The starting design is a 66-residue helical minibinder that rests its second and third helices against a phage tail protein from Herminiimonas.

Starting design: SRREEIKRIMDELFDNVMRHPEKFSPDNQKLLYNMYQIFQNALENGASEKALERILRMFRELVEQQ

Target: MKCIDVFQADYKGFLLFQTVANELALAPGVFNRPYLSYDERPHEAPPGMVNRRNLPINDAWVLVEDHRDDVLYYVVAPATEEKPAVIAQYHLDQLVEVDGVQVSYDGGGPIPYWLTDVAPVPAPAPAPEQLT

Predicted starting complex, target first:
């Protein structure tokens, strides 16, 4: 049975794994391609990079920075004279408002300016008062 | 094993989608069904635990964004 190597992407275009497409028995030269799979071979990806389909065009694999496993943070409320900034962990695809615009990041490509990988310094806990 | 745990979670999530079709638009049902098929194919082709985890995470996020 004839088959070809195909490369499975997810719905955001990130490369997942290699699989095969089998030739259809009643249609020689026609292959049963899985949904979102491509016969184009991905690039060799150096560490920190991942292949991604160039959506919406979808005619090539492109190497992009892979930050999907990074722990990222965003500003919930800016610092004031009385309070430090409120910073929270960012979860991929979370909608946040930056300069009046709703934005999100899916972990592919350069880290946007409104995210940081620097963890906030925990505020010192008030020490309990200990009397002898 | 970790692979068995990922499969159990994925199967349970998909079963819940199929039991509650009214919670999802027809287009989202198609997308969720297609993602589940990608997961099954990943298992059959011995894809890494990382690949399985990424499919599971994406599936879970699609369910929660409804």
């Amino acid at each position: 049975m004839k088959c070809i190597d195909v490369f499975q992407a997810d719905y955001k275009g990130f490369l997942l794994f290699q699989t095969v497409a089998n030739e259809l028995a009643l249609a020689p030269g026609v292959f049963n391609r899985p949904y979102l799979s491509y016969d184009e071979r991905p690039h060799e990806a150096p560490p920190g990079m991942v292949n991604r389909r160039n959506l919406p065009i979808n005619d090539a694999w492109v190497l992009v920075e892979d930050h999907r496993d990074d722990v990222l943070y965003y500003v919930v409320a800016p610092a004031t004279e009385e309070k430090p900034a409120v910073i929270a962990q960012y979860h991929l695809d979370q909608l946040v408002e930056v300069d009046g615009v709703q934005v999100s990041y899916d972990g592919g490509g350069p880290i946007p300016y409104w995210l940081t990988d620097v963890a906030p310094v925990p505020a010192p806990a008030p020490a309990p008062e200990q009397l002898t | 094993s970790r692979r068995e745990e990922i499969k159990r979670i994925m199967d349970e999530l998909f079963d819940n989608v199929m039991r509650h079709p009214e919670k999802f638009s027809p287009d989202n049902q198609k997308l969720l069904y297609n993602m589940y098929q990608i997961f099954q194919n990943a298992l059959e082709n011995g894809a890494s635990e990382k690949a399985l985890e990424r499919i599971l995470r994406m599936f879970r996020e699609l369910v929660e964004q409804q």

Helix 2 lies over the target's strand residues Gln8, Phe17 and Thr19. Helix 3 meets target Leu16 and loops bearing Tyr11, Lys12, Arg68, Asp69 and Leu92. All structures and binding outcomes here are predictions, with no measurements behind them. Each candidate mutates the template, the best binder so far.

Is p.Asn45Asp/p.Ala51Gly tolerated without loss of predicted affinity? Binder Asn45 hydrogen-bonds to target Thr19, and Ala51 grazes target Leu16. No, predicted affinity falls sharply, and no reliable pose emerges. A new charge beside Thr19 or a helix-weakening glycine could be responsible.

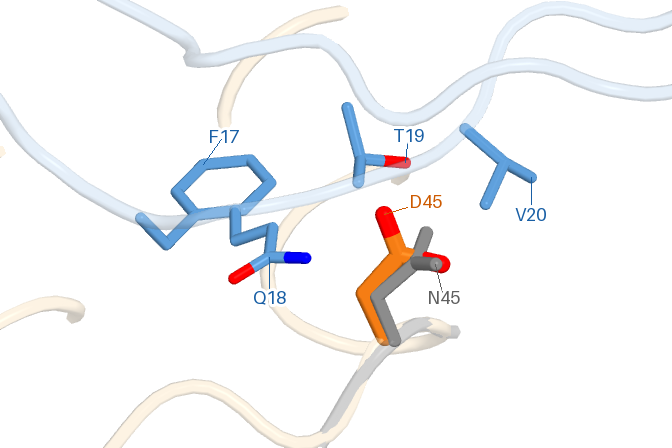
The p.Asn45Asp mutation is overlaid on the template's pose near target Phe17 and Thr19, with the old side chain gray, the new orange and target residues blue. These views use one predicted model apiece and draw its polar contacts as dashes; the discussion ignores those that don't recur across predictions.

In the model, does p.Arg54Tyr tighten or loosen the complex? On helix 3, Arg54 forms a salt bridge with target Asp69 and leans on target Arg68 despite their like charges. It loosens the modelled complex greatly, leaving the binder's placement uncertain. Losing the salt bridge is a plausible cause.

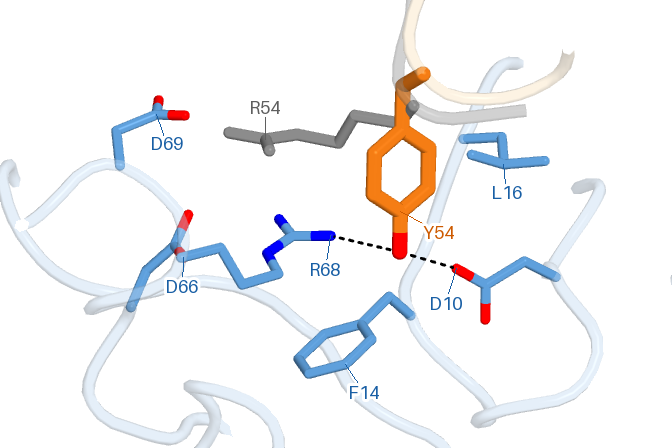
The p.Arg54Tyr site is shown with target Asp66, Arg68 and Asp69.

Can you tell whether p.Leu31Gln/p.Ala42Val/p.Arg57Tyr damages the interface? Leu31 brushes target Tyr35, Ala42 sits against target Phe17, and Arg57 against target Leu92. Yes, predicted binding suffers badly, with no dependable pose. Valine may crowd Phe17, though any of the three could be responsible.

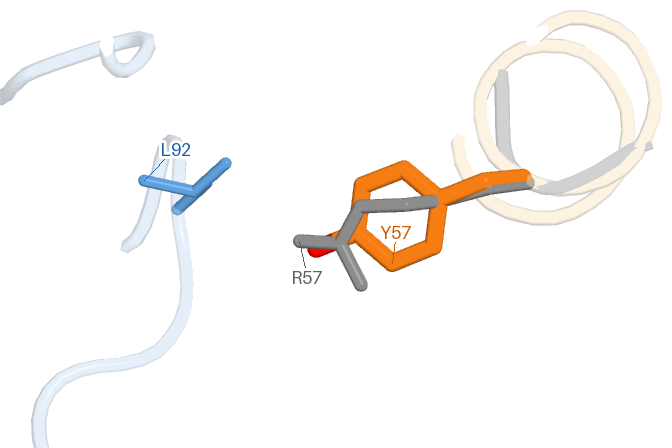
The p.Arg57Tyr mutation is overlaid on the template's pose beside target Leu92.

Is the interaction likely to be reinforced by p.Leu31Val/p.Asn34Tyr? Both helix 2 residues touch target Tyr35, Leu31 only lightly. No, it is predicted to be undermined. Tyr34 still meets Tyr35, while Val31 has no lasting contact. Valine's shorter reach and poorer fit to helices may contribute.

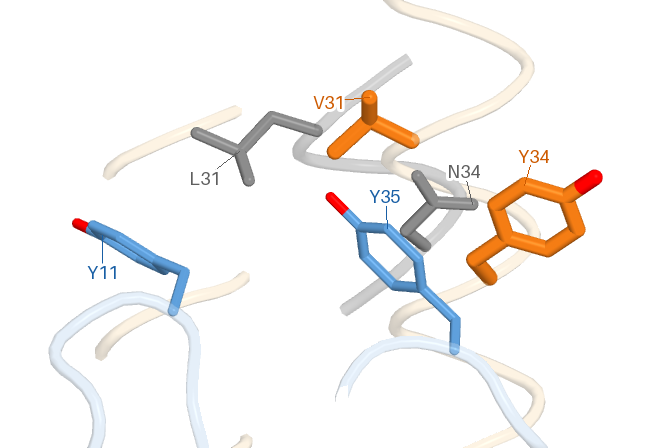
The p.Leu31Val/p.Asn34Tyr sites are shown with target Tyr11 and Tyr35.

Does predicted affinity survive p.Leu31Met/p.Ala42Ile/p.Met58Ile? Leu31 skims target Tyr35, Ala42 touches target Phe17, and Met58 lies across target Asp10, Tyr11 and Lys12. No, it drops steeply, and the model cannot place the binder with confidence. Crowding at position 42 is again possible but unproven.

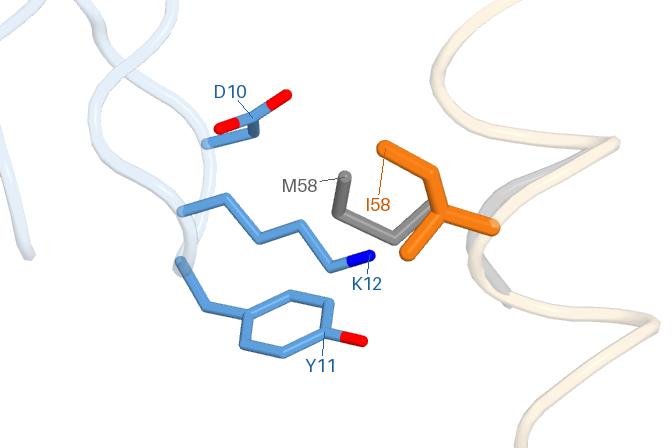
The p.Met58Ile mutation is overlaid on the template's pose near target Asp10, Tyr11 and Lys12.

Does p.Arg54Pro/p.Leu62Val tighten or loosen the computed complex? Arg54 pairs with target Asp69, and Leu62 rests on target Tyr11. The computed complex is much looser and has no convincing pose. Proline removes the charge and probably distorts helix 3, though valine's share is unknown.

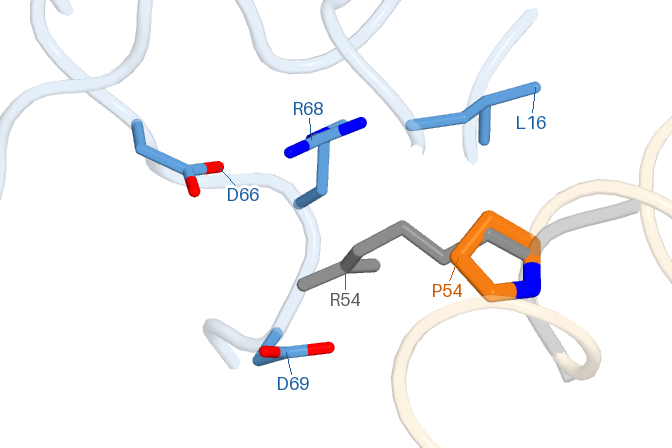
The p.Arg54Pro mutation is overlaid on the template's pose near target Arg68 and Asp69.

Would you expect p.Arg54Val, replacing that same partner of target Arg68 and Asp69, to damage the interface? Yes, predicted binding suffers greatly. Val54 touches target Leu16 instead, and this small hydrophobic contact apparently cannot replace arginine's reach and charge.

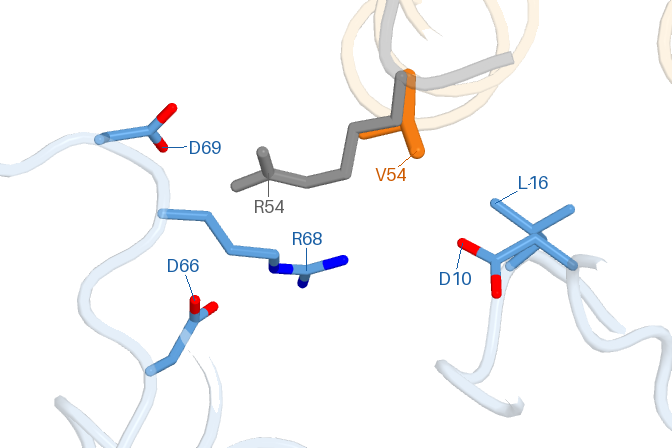
The p.Arg54Val site is shown with target Leu16, Arg68 and Asp69.

Is p.Asn34Ile/p.Ala42Phe/p.Glu61Asn likely to reinforce the interaction? Asn34 contacts target Tyr35, Ala42 contacts target Phe17, and Glu61 lies near the target's like-charged Asp93. No, the predicted interaction is severely undermined, with no trustworthy pose. A bulky ring at position 42 may outweigh any relief of repulsion.

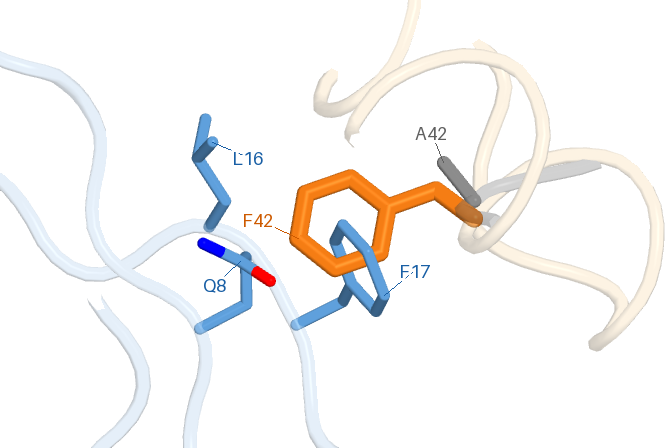
The p.Ala42Phe mutation is overlaid on the template's pose near target Gln8, Leu16 and Phe17.

Is p.Ile38Lys tolerated without loss of predicted affinity? Ile38, on helix 2, nestles against target Gln8 and Phe17. No, the predicted loss is large, and the pose becomes uncertain. Burying a charge where a hydrophobic side chain covered Phe17 is probably costly.

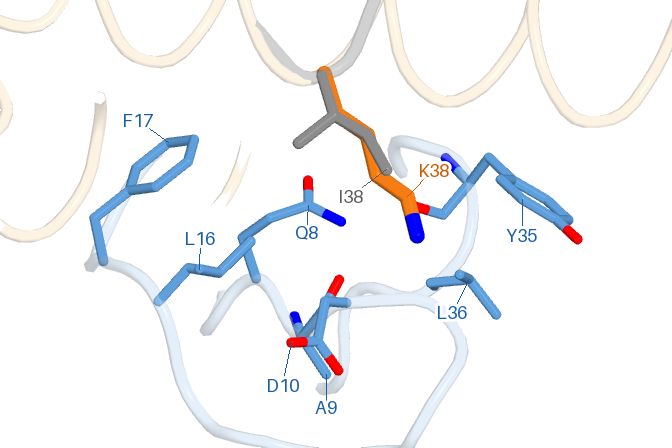
The p.Ile38Lys mutation is overlaid on the template's pose near target Gln8 and Phe17.

In the model, does p.Ala51Thr/p.Met58Glu tighten or loosen the complex? Ala51 just reaches target Leu16, and Met58 spans target Asp10, Tyr11 and Lys12. It tightens the modelled complex, and this candidate becomes the template. Thr51 settles against Leu16, while Glu58 touches Tyr11 and the like-charged Asp10. Binder Glu61 gains a salt bridge to target Lys12, and binder Asn45 reaches target Phe17. Fuller packing or the new charge pair may help, but neither mutation can be credited alone.

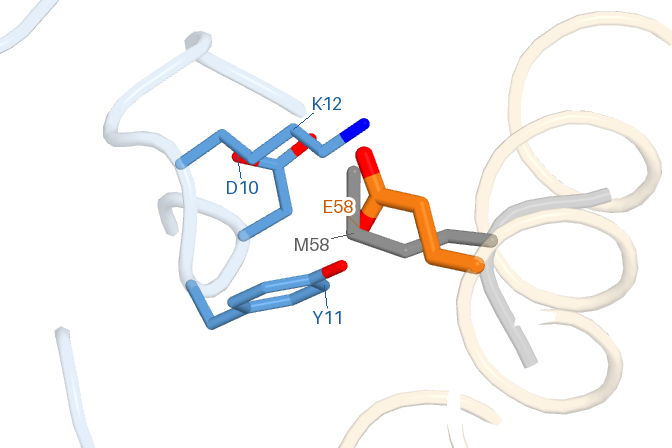
The p.Met58Glu site is shown with target Asp10, Tyr11 and Lys12.

Can you tell whether p.Ile9Glu/p.Leu31Lys/p.Asn41Thr damages the interface? Ile9, on helix 1, has no stable target contact, while Leu31 now rests on target Tyr35 and Asn41 on target Phe17. No, predicted binding benefits, and all three mutations join the template. Glu9 stays out of contact, Lys31 lies against target Tyr11, and Thr41 covers Phe17 and Thr19. Binder Asn34 gains a hydrogen bond to Tyr11, and binder Glu58 leaves target Asp10 to pair with Lys12, although binder Asn45 and Ala47 lose touch with Phe17. Better polar pairing along this target loop may explain the joint gain.

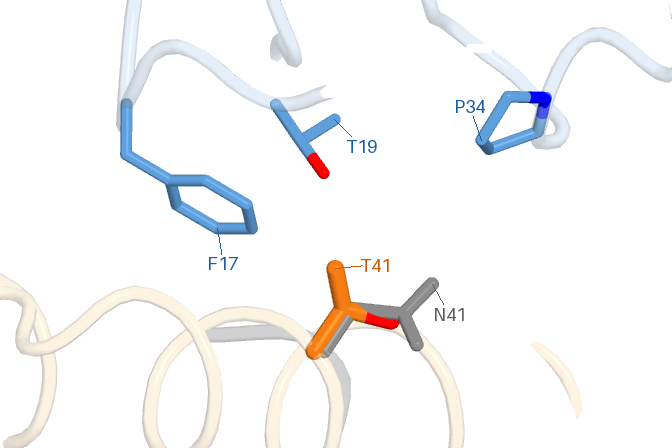
The p.Asn41Thr site is shown with target Phe17, Thr19 and Pro34.

Is the interaction likely to be reinforced by p.Thr41Phe/p.Ile55Met/p.Arg57Gln? Thr41 touches target Phe17 and Thr19, and Ile55 touches target Leu16. Arg57 now hydrogen-bonds to the backbone of target Leu92 and pairs with target Asp93. No, it is predicted to be far weaker, without a reliable pose. Glutamine cannot keep the salt bridge, and the other two may disturb packing on the strands.

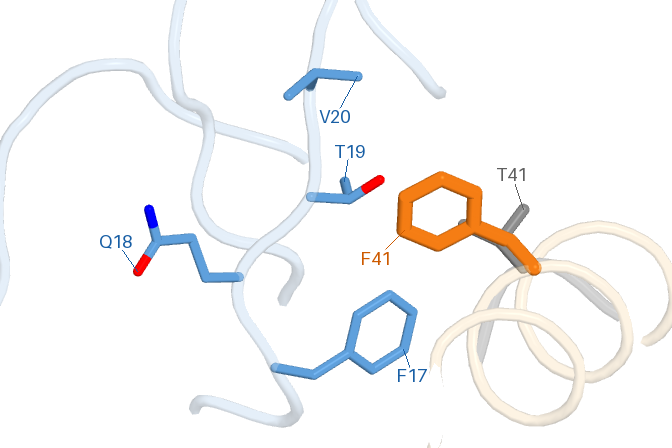
The p.Thr41Phe mutation is overlaid on the template's pose near target Phe17 and Thr19.

Does predicted affinity withstand p.Arg54Glu/p.Glu58Gln? Arg54 forms a salt bridge with target Asp69, and Glu58 with target Lys12. No, it falls a long way. Both bridges vanish, Gln58 hydrogen-bonds to target Asp10, and Glu54 sits near that same acid. The charge reversal probably contributes, given the earlier losses at position 54.

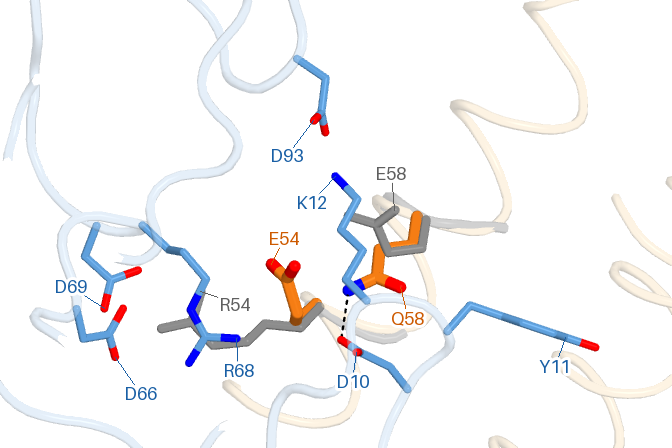
The p.Arg54Glu/p.Glu58Gln sites are shown with target Asp10, Lys12 and Asp69.

Does p.Lys31Leu/p.Lys50Arg/p.Glu58Leu tighten or loosen the modelled complex? Lys31 touches target Tyr11, Lys50 pairs with target Asp69, and Glu58 with target Lys12. It loosens the modelled complex. Arg50 keeps its bridge, Leu31 returns to target Tyr35, and Leu58 lies across target Asp10, Tyr11 and Lys12 without a charge partner. Binder Leu62 regains Tyr11, but binder Asn34 loses its hydrogen bond there, and packing on target Thr19 thins. The added hydrophobic contact seems not to repay these losses.

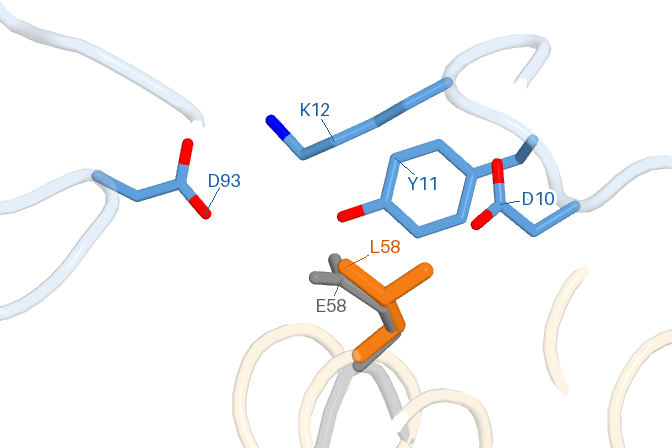
The p.Glu58Leu site is shown with target Asp10, Tyr11, Lys12 and Asp93.

Would you expect p.Leu62Ile to damage the interface? In the template, this helix 3 leucine has no persistent target contact. No, predicted binding holds about level, and the template is kept. Binder Ala47 regains target Phe17, but Ile62 also stays off the target, which probably explains the indifference.

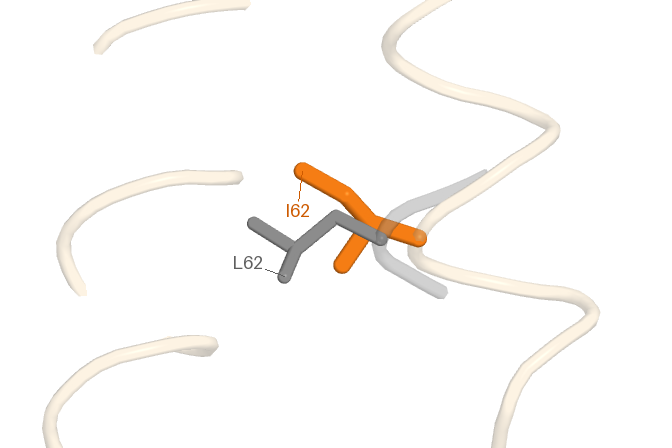
The p.Leu62Ile site is shown, with no target residue near enough to draw.

Is p.Asn45Val likely to reinforce the interaction? Asn45, on helix 2, touches target Thr19 and hydrogen-bonds to it. Yes, the predicted interaction is reinforced, and this candidate becomes the template. Val45 lies against both Phe17 and Thr19, and binder Ala47 returns to Phe17. Nonpolar cover for this patch appears to be worth more than the hydrogen bond.

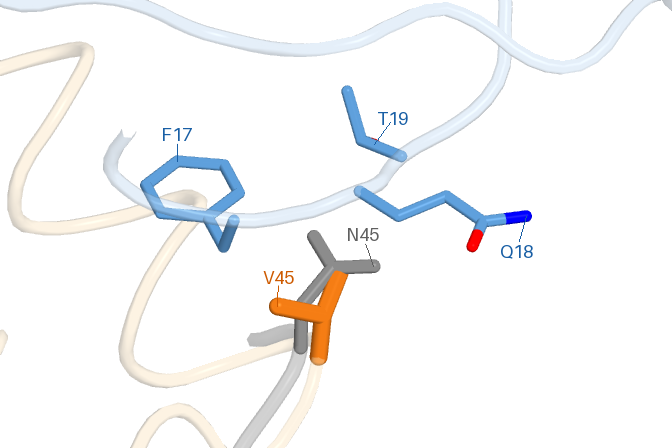
The p.Asn45Val site is shown with target Phe17, Gln18 and Thr19.

The best design overall carries p.Ile9Glu/p.Leu31Lys/p.Asn41Thr/p.Asn45Val/p.Ala51Thr/p.Met58Glu. It is predicted to bind far better than the start, with a confidently modelled interface.

Final design: SRREEIKREMDELFDNVMRHPEKFSPDNQKKLYNMYQIFQTALEVGASEKTLERILREFRELVEQQ

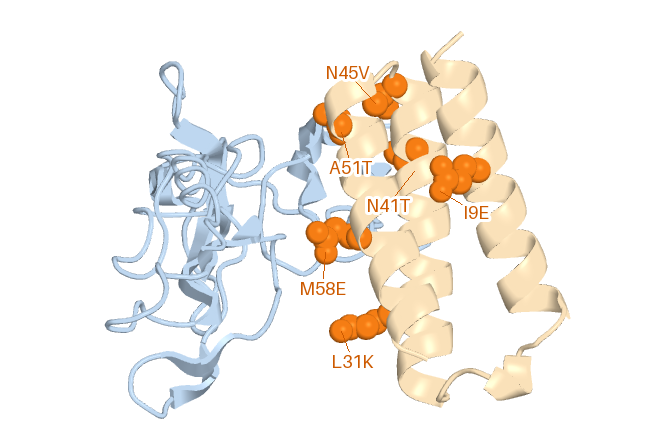
The final complex has the target in pale blue and the binder in pale orange, with side chains that differ from the start as orange spheres.

The predictions favor compact, uncharged binder side chains over the target's strands: Ile38, Thr41, Ala42, Val45 and Ala47 around Phe17, and Thr51 and Ile55 on Leu16. At the target's loops they favor polar partners: binder Lys50 and Arg54 for Asp69, with Arg54 also reaching Asp66, then Arg57 for Leu92 and Asp93, and Glu58 for Lys12. Binder Lys31, Asn34 and Met35 gather around target Tyr11. Among the retained mutations, only Val45 has its benefit isolated.

The predictions argue most directly against replacing Arg54 or putting lysine at position 38. Enlarging Ala42 also looks unfavorable, though it always comes with other mutations, while position 62 accepts leucine and isoleucine about equally.